User: The target is ribonuclease H from Coemansia guatemalensis, or possibly one domain of it. Where does this 72-residue minibinder sit on it?

Target: MTIIYVDGSCVNVGTPNAVTAVGVYFGEGDRRNYSGKITGSIRDSNLAELEAVRRALIQLELDKPCDPNHLVIIRTDSQYAIDVVDKFSKAGARCPTSCCGVEYEIANDIVMRVRNLRCQVTLEKVRTNGGNTDHSMAHNLAIAAARA

Starting binder: SREPVGPIYLDEARGGEVFVRVERDGDRFSARVVEPEGASPEIRALAEEMRDADAARLARLLRELRELARRQ

The predicted pose of the binder on its target:
């Protein structure tokens, strides 16, 4: 079983200088760890959290786990990201003509990546009671990138 | 205490949605089929084996469910 922690953050919210970023934490010293700004026009913290899930899948594909009996859990504190992935998974990986926005692009890519991976991937909500140090590592990676 | 794990979709041909709700308690998992639509009896029977599983067993049973759904 592999557990991946993700965080999407936005600094300077509501200003022209707003920056969104992603942190992905596989574990200490893991080469798949990621810290980076989100390029383009995303300035919404919810969309940043959704992008963080997509980035986790991209980083996971670096090793391309080939074992179909392997479970991967992506842990997020974003109920928004969980609900969006849930909604788009139920609708299938199809674009209705009326919903071709950024949320759809990210969510559709997530669903397609999950379906195409050999391992089994699912999401889990991180409890926000302050006891999860590994989620704090993902948060620190996102903030570091946003404030660079 | 139990934590919900996100949904796992079994891609039935063309438009059947098979939705498996998974919950985790430490290193143990439980799963059940949650209808919106017609999961076959075979899919439902296989999902019942996920009532108490470790991660390796869960992943294997999920793969078998996914393969079974594709054939139907």
């Amino acid at each position: 079983m592999t557990i991946i922690y993700v965080d999407g953050s936005c600094v300077n919210v509501g200003t022209p200088n707003a920056v969104t970023a992603v942190g992905v934490y596989f574990g200490e010293g893991d080469r798949r760890n990621y810290s980076g700004k989100i390029t383009g026009s995303i300035r919404d913290s919810n969309l940043a959290e959704l992008e963080a899930v997509r980035r986790a899948l991209i980083q996971l594909e670096l090793d391309k786990p080939c074992d179909p009996n392997h479970l991967v859990i992506i842990r997020t504190d974003s109920q928004y990201a969980i609900d969006v992935v849930d909604k788009f998974s139920k609708a299938g990986a199809r674009c209705p003509t009326s919903c071709c926005g950024v949320e759809y692009e990210i969510a559709n890519d997530i669903v397609m990546r999950v379906r195409n991976l050999r391992c089994q991937v699912t999401l889990e909500k991180v409890r926000t009671n302050g006891g999860n140090t590994d989620h704090s590592m993902a948060h620190n990676l996102a903030i570091a990138a946003a404030r660079a | 205490s139990r934590e919900p794990v996100g949904p796992i979709y079994l891609d039935e041909a063309r438009g059947g949605e098979v939705f498996v709700r998974v919950e985790r308690d430490g290193d143990r998992f439980s799963a059940r089929v949650v209808e919106p639509e017609g999961a076959s009896p075979e899919i439902r029977a296989l999902a019942e084996e996920m009532r108490d599983a470790d991660a390796a067993r869960l992943a294997r049973l999920l793969r078998e469910l996914r393969e079974l759904a594709r054939r139907q």

Reply: The site spans the target's strand residues Leu71, Ile73, Arg75 and Gln120 to Glu124, helix residues Asp86, Ser89 and Lys90, and nearby loops. All structures and binding outcomes here are computer predictions, not measurements.

User: What happens with E3Q and Y9K?

Reply: The variant is predicted to bind more weakly than the start, our current lead. In the binder's opening loop, Glu3 forms a salt bridge with target Arg75, while Tyr9 hydrogen-bonds to target Asp86 and rests against Ser89 and Lys90. Losing the charge or the ring could matter, but the variant has no reliable pose, so its contacts are unknown.

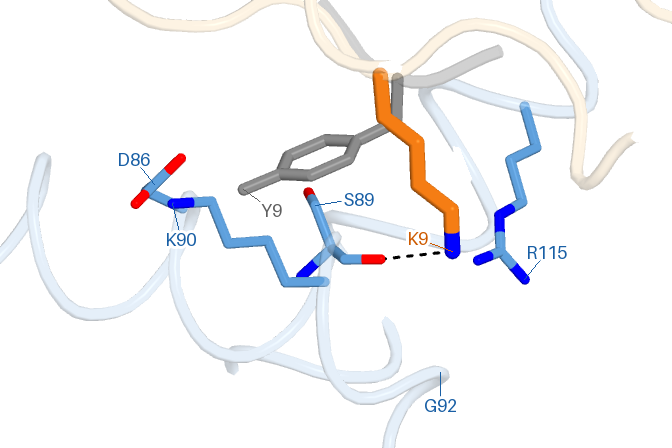
Y9K near target Asp86, Ser89 and Lys90, with the old side chain gray, the new one orange and target residues blue. Each close-up shows one of several predicted models, with close polar atoms joined by dashes; the discussion ignores those that don't recur across predictions.

User: And F19H with R24D?

Reply: That pair comes out behind in the prediction, with its placement uncertain. On the binder's first strand, Phe19 lies against target Lys90, and Arg24 forms a salt bridge with target Glu124, despite the like-charged Arg75 nearby. Aspartate might turn that attraction to Glu124 into repulsion.

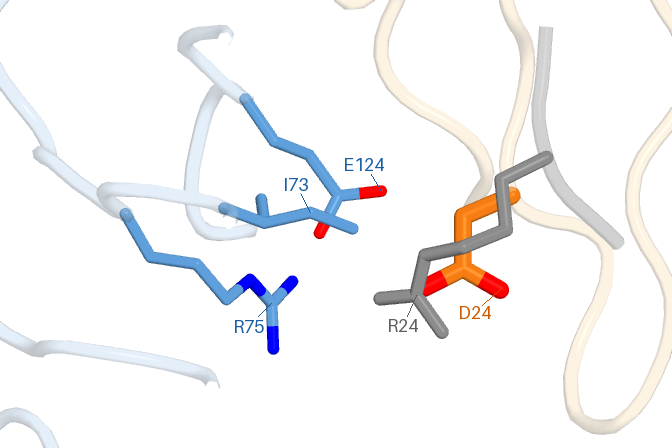
R24D with target Ile73, Arg75 and Glu124.

User: What about R24L and R63K?

Reply: Together they are predicted to diminish binding. Leucine cannot keep the binder's salt bridge to target Glu124. Lysine preserves the charge of Arg63, on the binder's second helix, but may fit differently against target Pro68. No dependable pose emerges to check either idea.

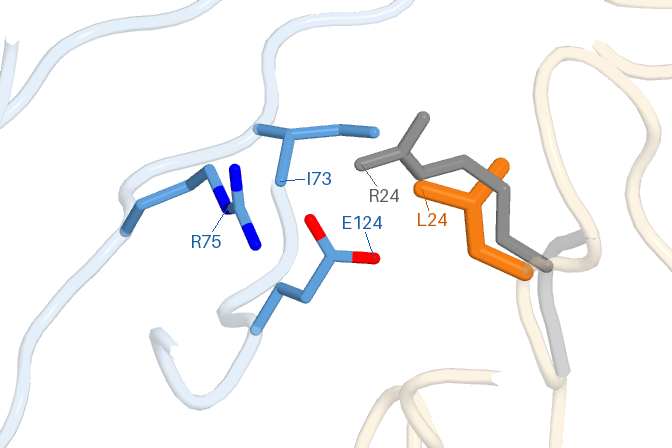
R24L beside target Ile73, Arg75 and Glu124.

User: How do A55L and A59N fare?

Reply: They come out behind in the prediction. Both alanines sit on the binder's second helix, Ala55 against target Met1 and Leu71, and Ala59 against target Asn69, His70 and Leu71. Larger side chains may crowd this close approach, though the variant's position is unresolved.

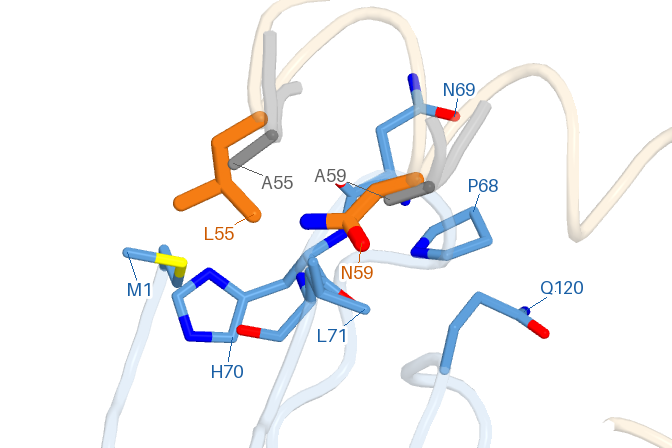
A55L and A59N near target Met1, Asn69, His70 and Leu71.

User: Suppose the substitutions are F29L and R66L.

Reply: The variant is predicted to bind more weakly and cannot be placed with confidence. Phe29, on the binder's second strand, covers the target's hydrophobic Met1, Leu71 and Ile73, while the binder's helical Arg66 hydrogen-bonds to target Gln120. Leucine might cover less of that patch, and its side chain cannot hydrogen-bond.

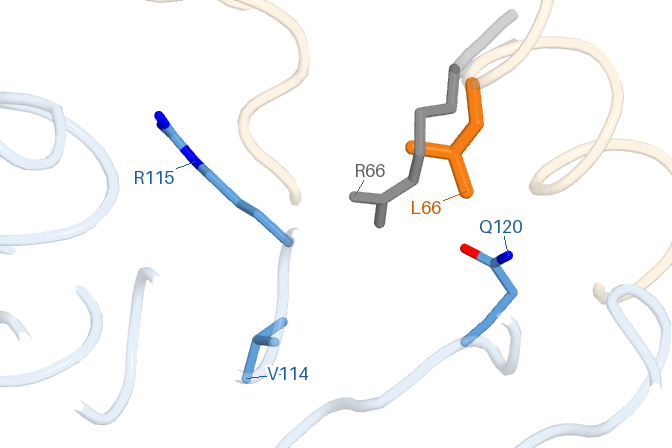
R66L with target Val114, Arg115 and Gln120.

User: What do P4L and P7A do?

Reply: Predicted binding is about unchanged, and the start remains the current lead. In the binder's loop, Pro4 only grazes target Glu124 and Lys125, while Pro7 leans on target Asp86. Neither proline looks essential, although the new pose is too uncertain to show what replaces those contacts.

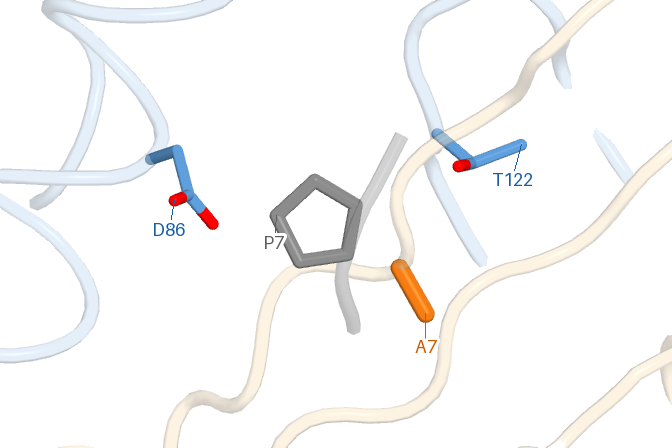
P7A near target Asp86 and Thr122.

User: And P7S with R24L?

Reply: This combination is predicted to diminish binding, and its pose is unclear. Serine puts a flexible, polar residue where the binder's Pro7 meets target Asp86, and leucine again removes the salt bridge to target Glu124. Either could be responsible.

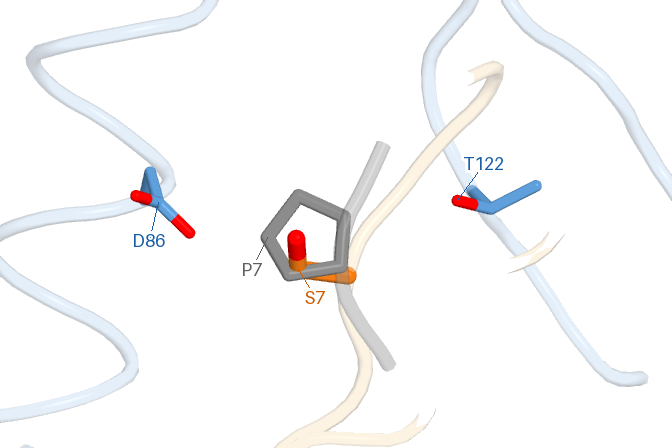
P7S beside target Asp86 and Thr122.

User: How about Y9H and R66S?

Reply: Weaker binding is predicted. Histidine keeps a ring at binder position 9 but lacks tyrosine's reach toward target Asp86, and serine may be too short to replace Arg66's hydrogen bond with target Gln120. Without a trustworthy pose, both explanations are inferences.

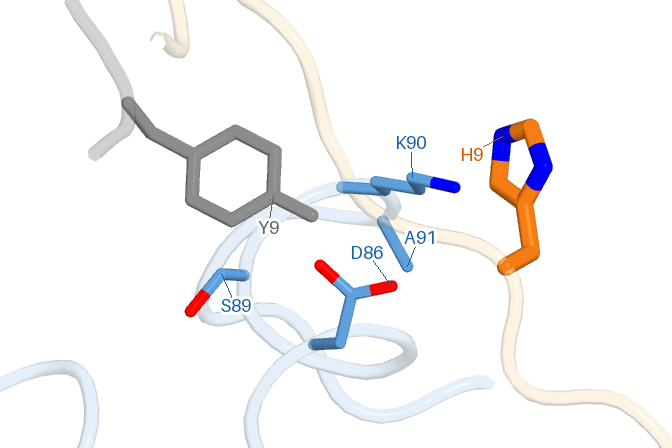
Y9H with target Asp86, Ser89 and Lys90.

User: What comes of F19V and A59L?

Reply: The variant comes out behind in the prediction, with no settled placement. Valine offers target Lys90 less surface than the binder's Phe19 does. Leucine, like asparagine earlier, may be too bulky where binder Ala59 meets target Asn69, His70 and Leu71.

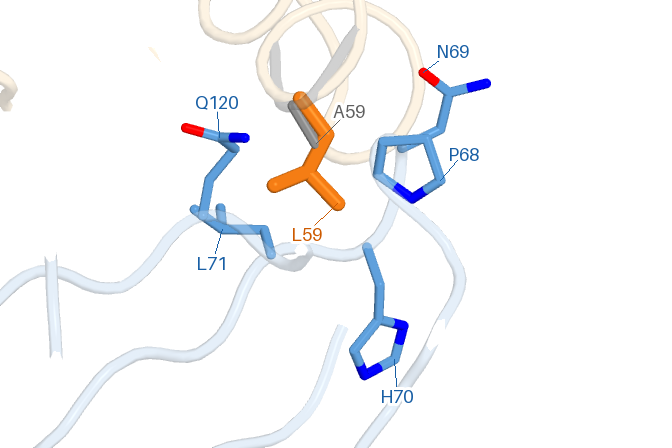
A59L near target Asn69, His70 and Leu71.

User: And if the pair is P7N and R66Y?

Reply: It is predicted to bind more weakly. Asparagine loosens the binder's loop beside target Asp86. Tyrosine can hydrogen-bond, but its rigid ring may not meet target Gln120 as the flexible Arg66 does. The new contacts are too uncertain to say.

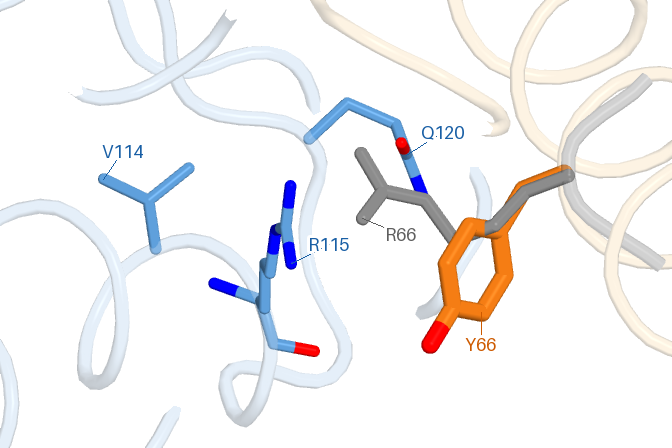
R66Y beside target Val114, Arg115 and Gln120.

User: What about R14L with R63D?

Reply: These are predicted to diminish binding, and the pose is unreliable. Binder Arg14 sits in a loop with no lasting target contact, so suspicion falls more on Arg63, whose long side chain lies against target Pro68. Aspartate is much shorter and reverses the charge, but its effect is not isolated.

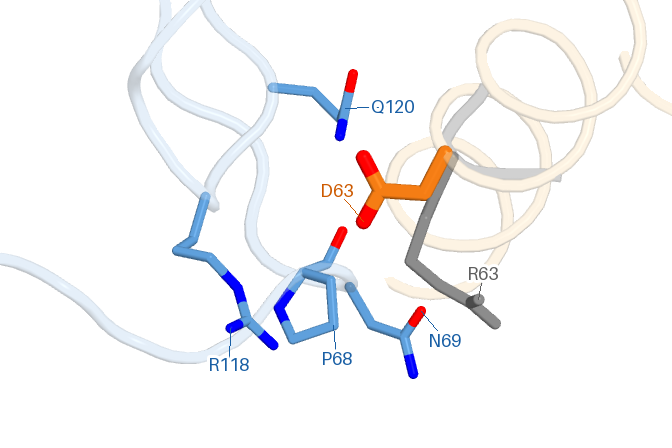
R63D with target Pro68, Asn69 and Arg118.

User: How does F19L with R24H compare?

Reply: It comes out behind in the prediction, without a well-defined pose. Leucine removes the binder's aromatic ring beside target Lys90. Histidine, shorter than arginine and mostly neutral, is probably a poor partner for target Glu124.

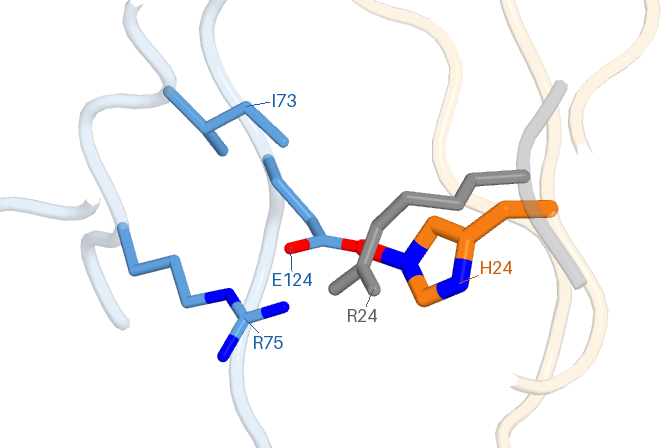
R24H near target Ile73, Arg75 and Glu124.

User: What happens with E3S and A13R?

Reply: They are predicted to boost binding, and this variant becomes the current lead. Binder Glu3 pairs with target Arg75 but also sits near the like-charged Glu124. Ser3 gives up the salt bridge and hydrogen-bonds to Glu124, plausibly replacing repulsion with attraction. Binder position 13, in a loop, makes no steady contact as either residue.

Elsewhere, binder Tyr9 trades a hydrogen bond to target Asp86 for a hydrogen bond and packing with target Arg115, and binder Leu58 now meets target Leu71. Neither substitution can be credited alone.

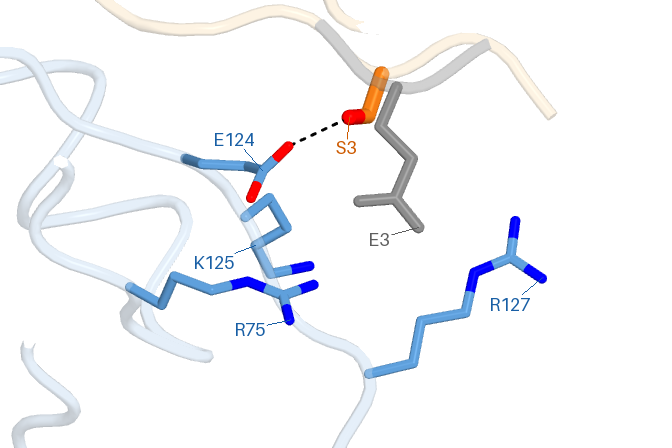
E3S with target Arg75 and Glu124.

User: And adding V5L and V18L to that?

Reply: The variant is predicted to bind far more tightly and takes over as the current lead. In the binder's loop, Val5 touches target Thr122 and Glu124. The longer Leu5 keeps both and reaches target Ile73, probably burying more hydrophobic surface. Binder position 18, also in a loop, has no persistent contact before or after, though it could act indirectly.

Binder Tyr9 also leaves target Arg115 and regains its hydrogen bond to Asp86, while binder Phe19 loses contact with target Lys90.

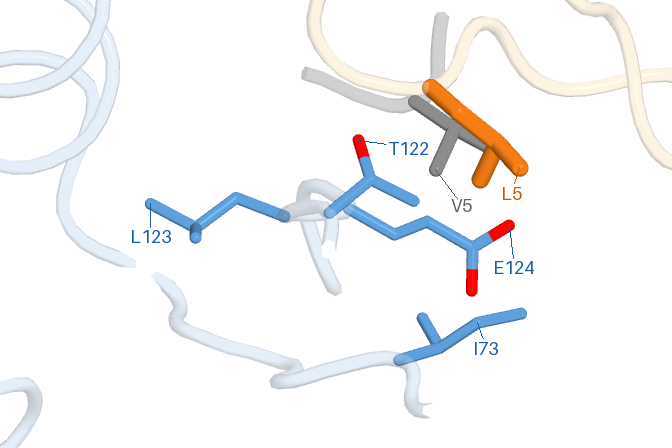
V5L beside target Ile73, Thr122 and Glu124.

User: What do F19L and R63H do from there?

Reply: They come out far behind in the prediction, and the binder's placement becomes uncertain. Binder Phe19 no longer contacts the target steadily, though it may support the fold. Histidine may fit against target Pro68 less well than binder Arg63 does. The contacts do not explain so large a drop.

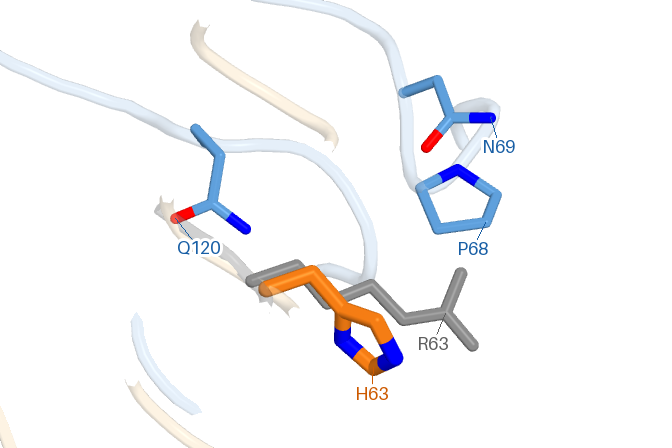
R63H near target Pro68, Asn69 and Gln120.

User: And R24Q with A55L?

Reply: This variant is predicted to bind far more weakly, with no credible pose. Neutral glutamine cannot keep binder Arg24's salt bridge to target Glu124, and leucine may crowd the spot where binder Ala55 meets target Met1 and Leu71.

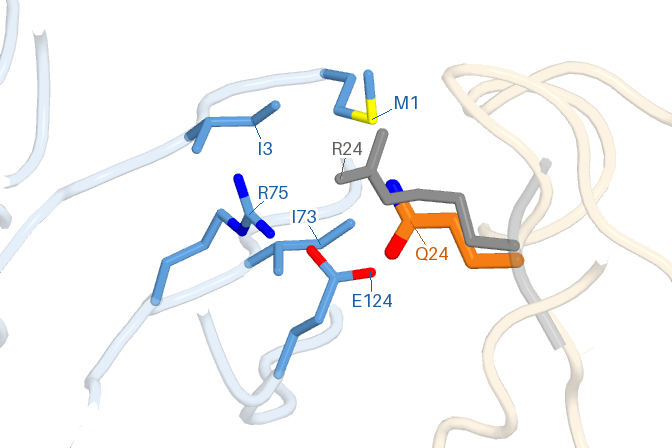
R24Q with target Ile73, Arg75 and Glu124.

User: Which design is best overall?

Reply: The one carrying E3S, A13R, V5L and V18L. It is predicted to bind far more tightly than the start, and its interface is modelled with confidence.

Final binder: SRSPLGPIYLDERRGGELFVRVERDGDRFSARVVEPEGASPEIRALAEEMRDADAARLARLLRELRELARRQ

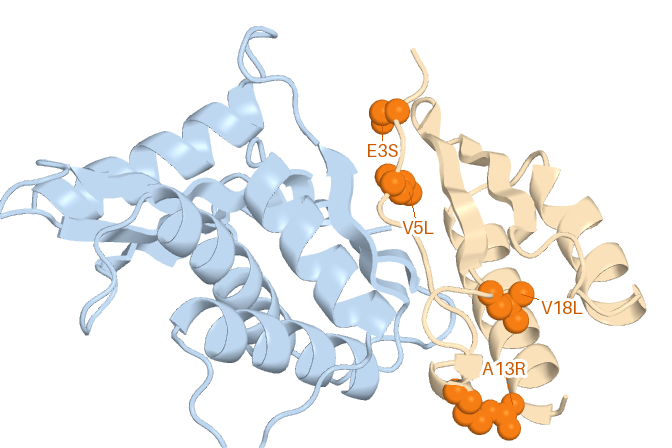
The whole final complex, with the target pale blue, the binder pale orange and side chains that differ from the start as orange spheres.

User: So what does this target want from a binder?

Reply: The predictions favor a binder loop running along the target's strand, with Gly6 making backbone hydrogen bonds to target Thr122 and Leu123. In that loop, they favor a small neutral hydrogen-bonding residue at position 3 for target Glu124, leucine at 5 to reach target Ile73, and tyrosine at 9 against target Asp86, Ser89 and Lys90.

Elsewhere on the binder, they favor Phe29 over the target's hydrophobic Met1, Leu71 and Ile73, and small alanines at 55 and 59 where the helix comes close. Long arginines suit positions 24, 63 and 66, facing target Glu124, Pro68 and Gln120 respectively.

The changes to avoid appear to be removing the positive charge at binder position 24, enlarging those alanines, and replacing Tyr9, Phe19, Phe29, Arg63 or Arg66. Because every variant pairs two substitutions, each of these preferences remains an inference.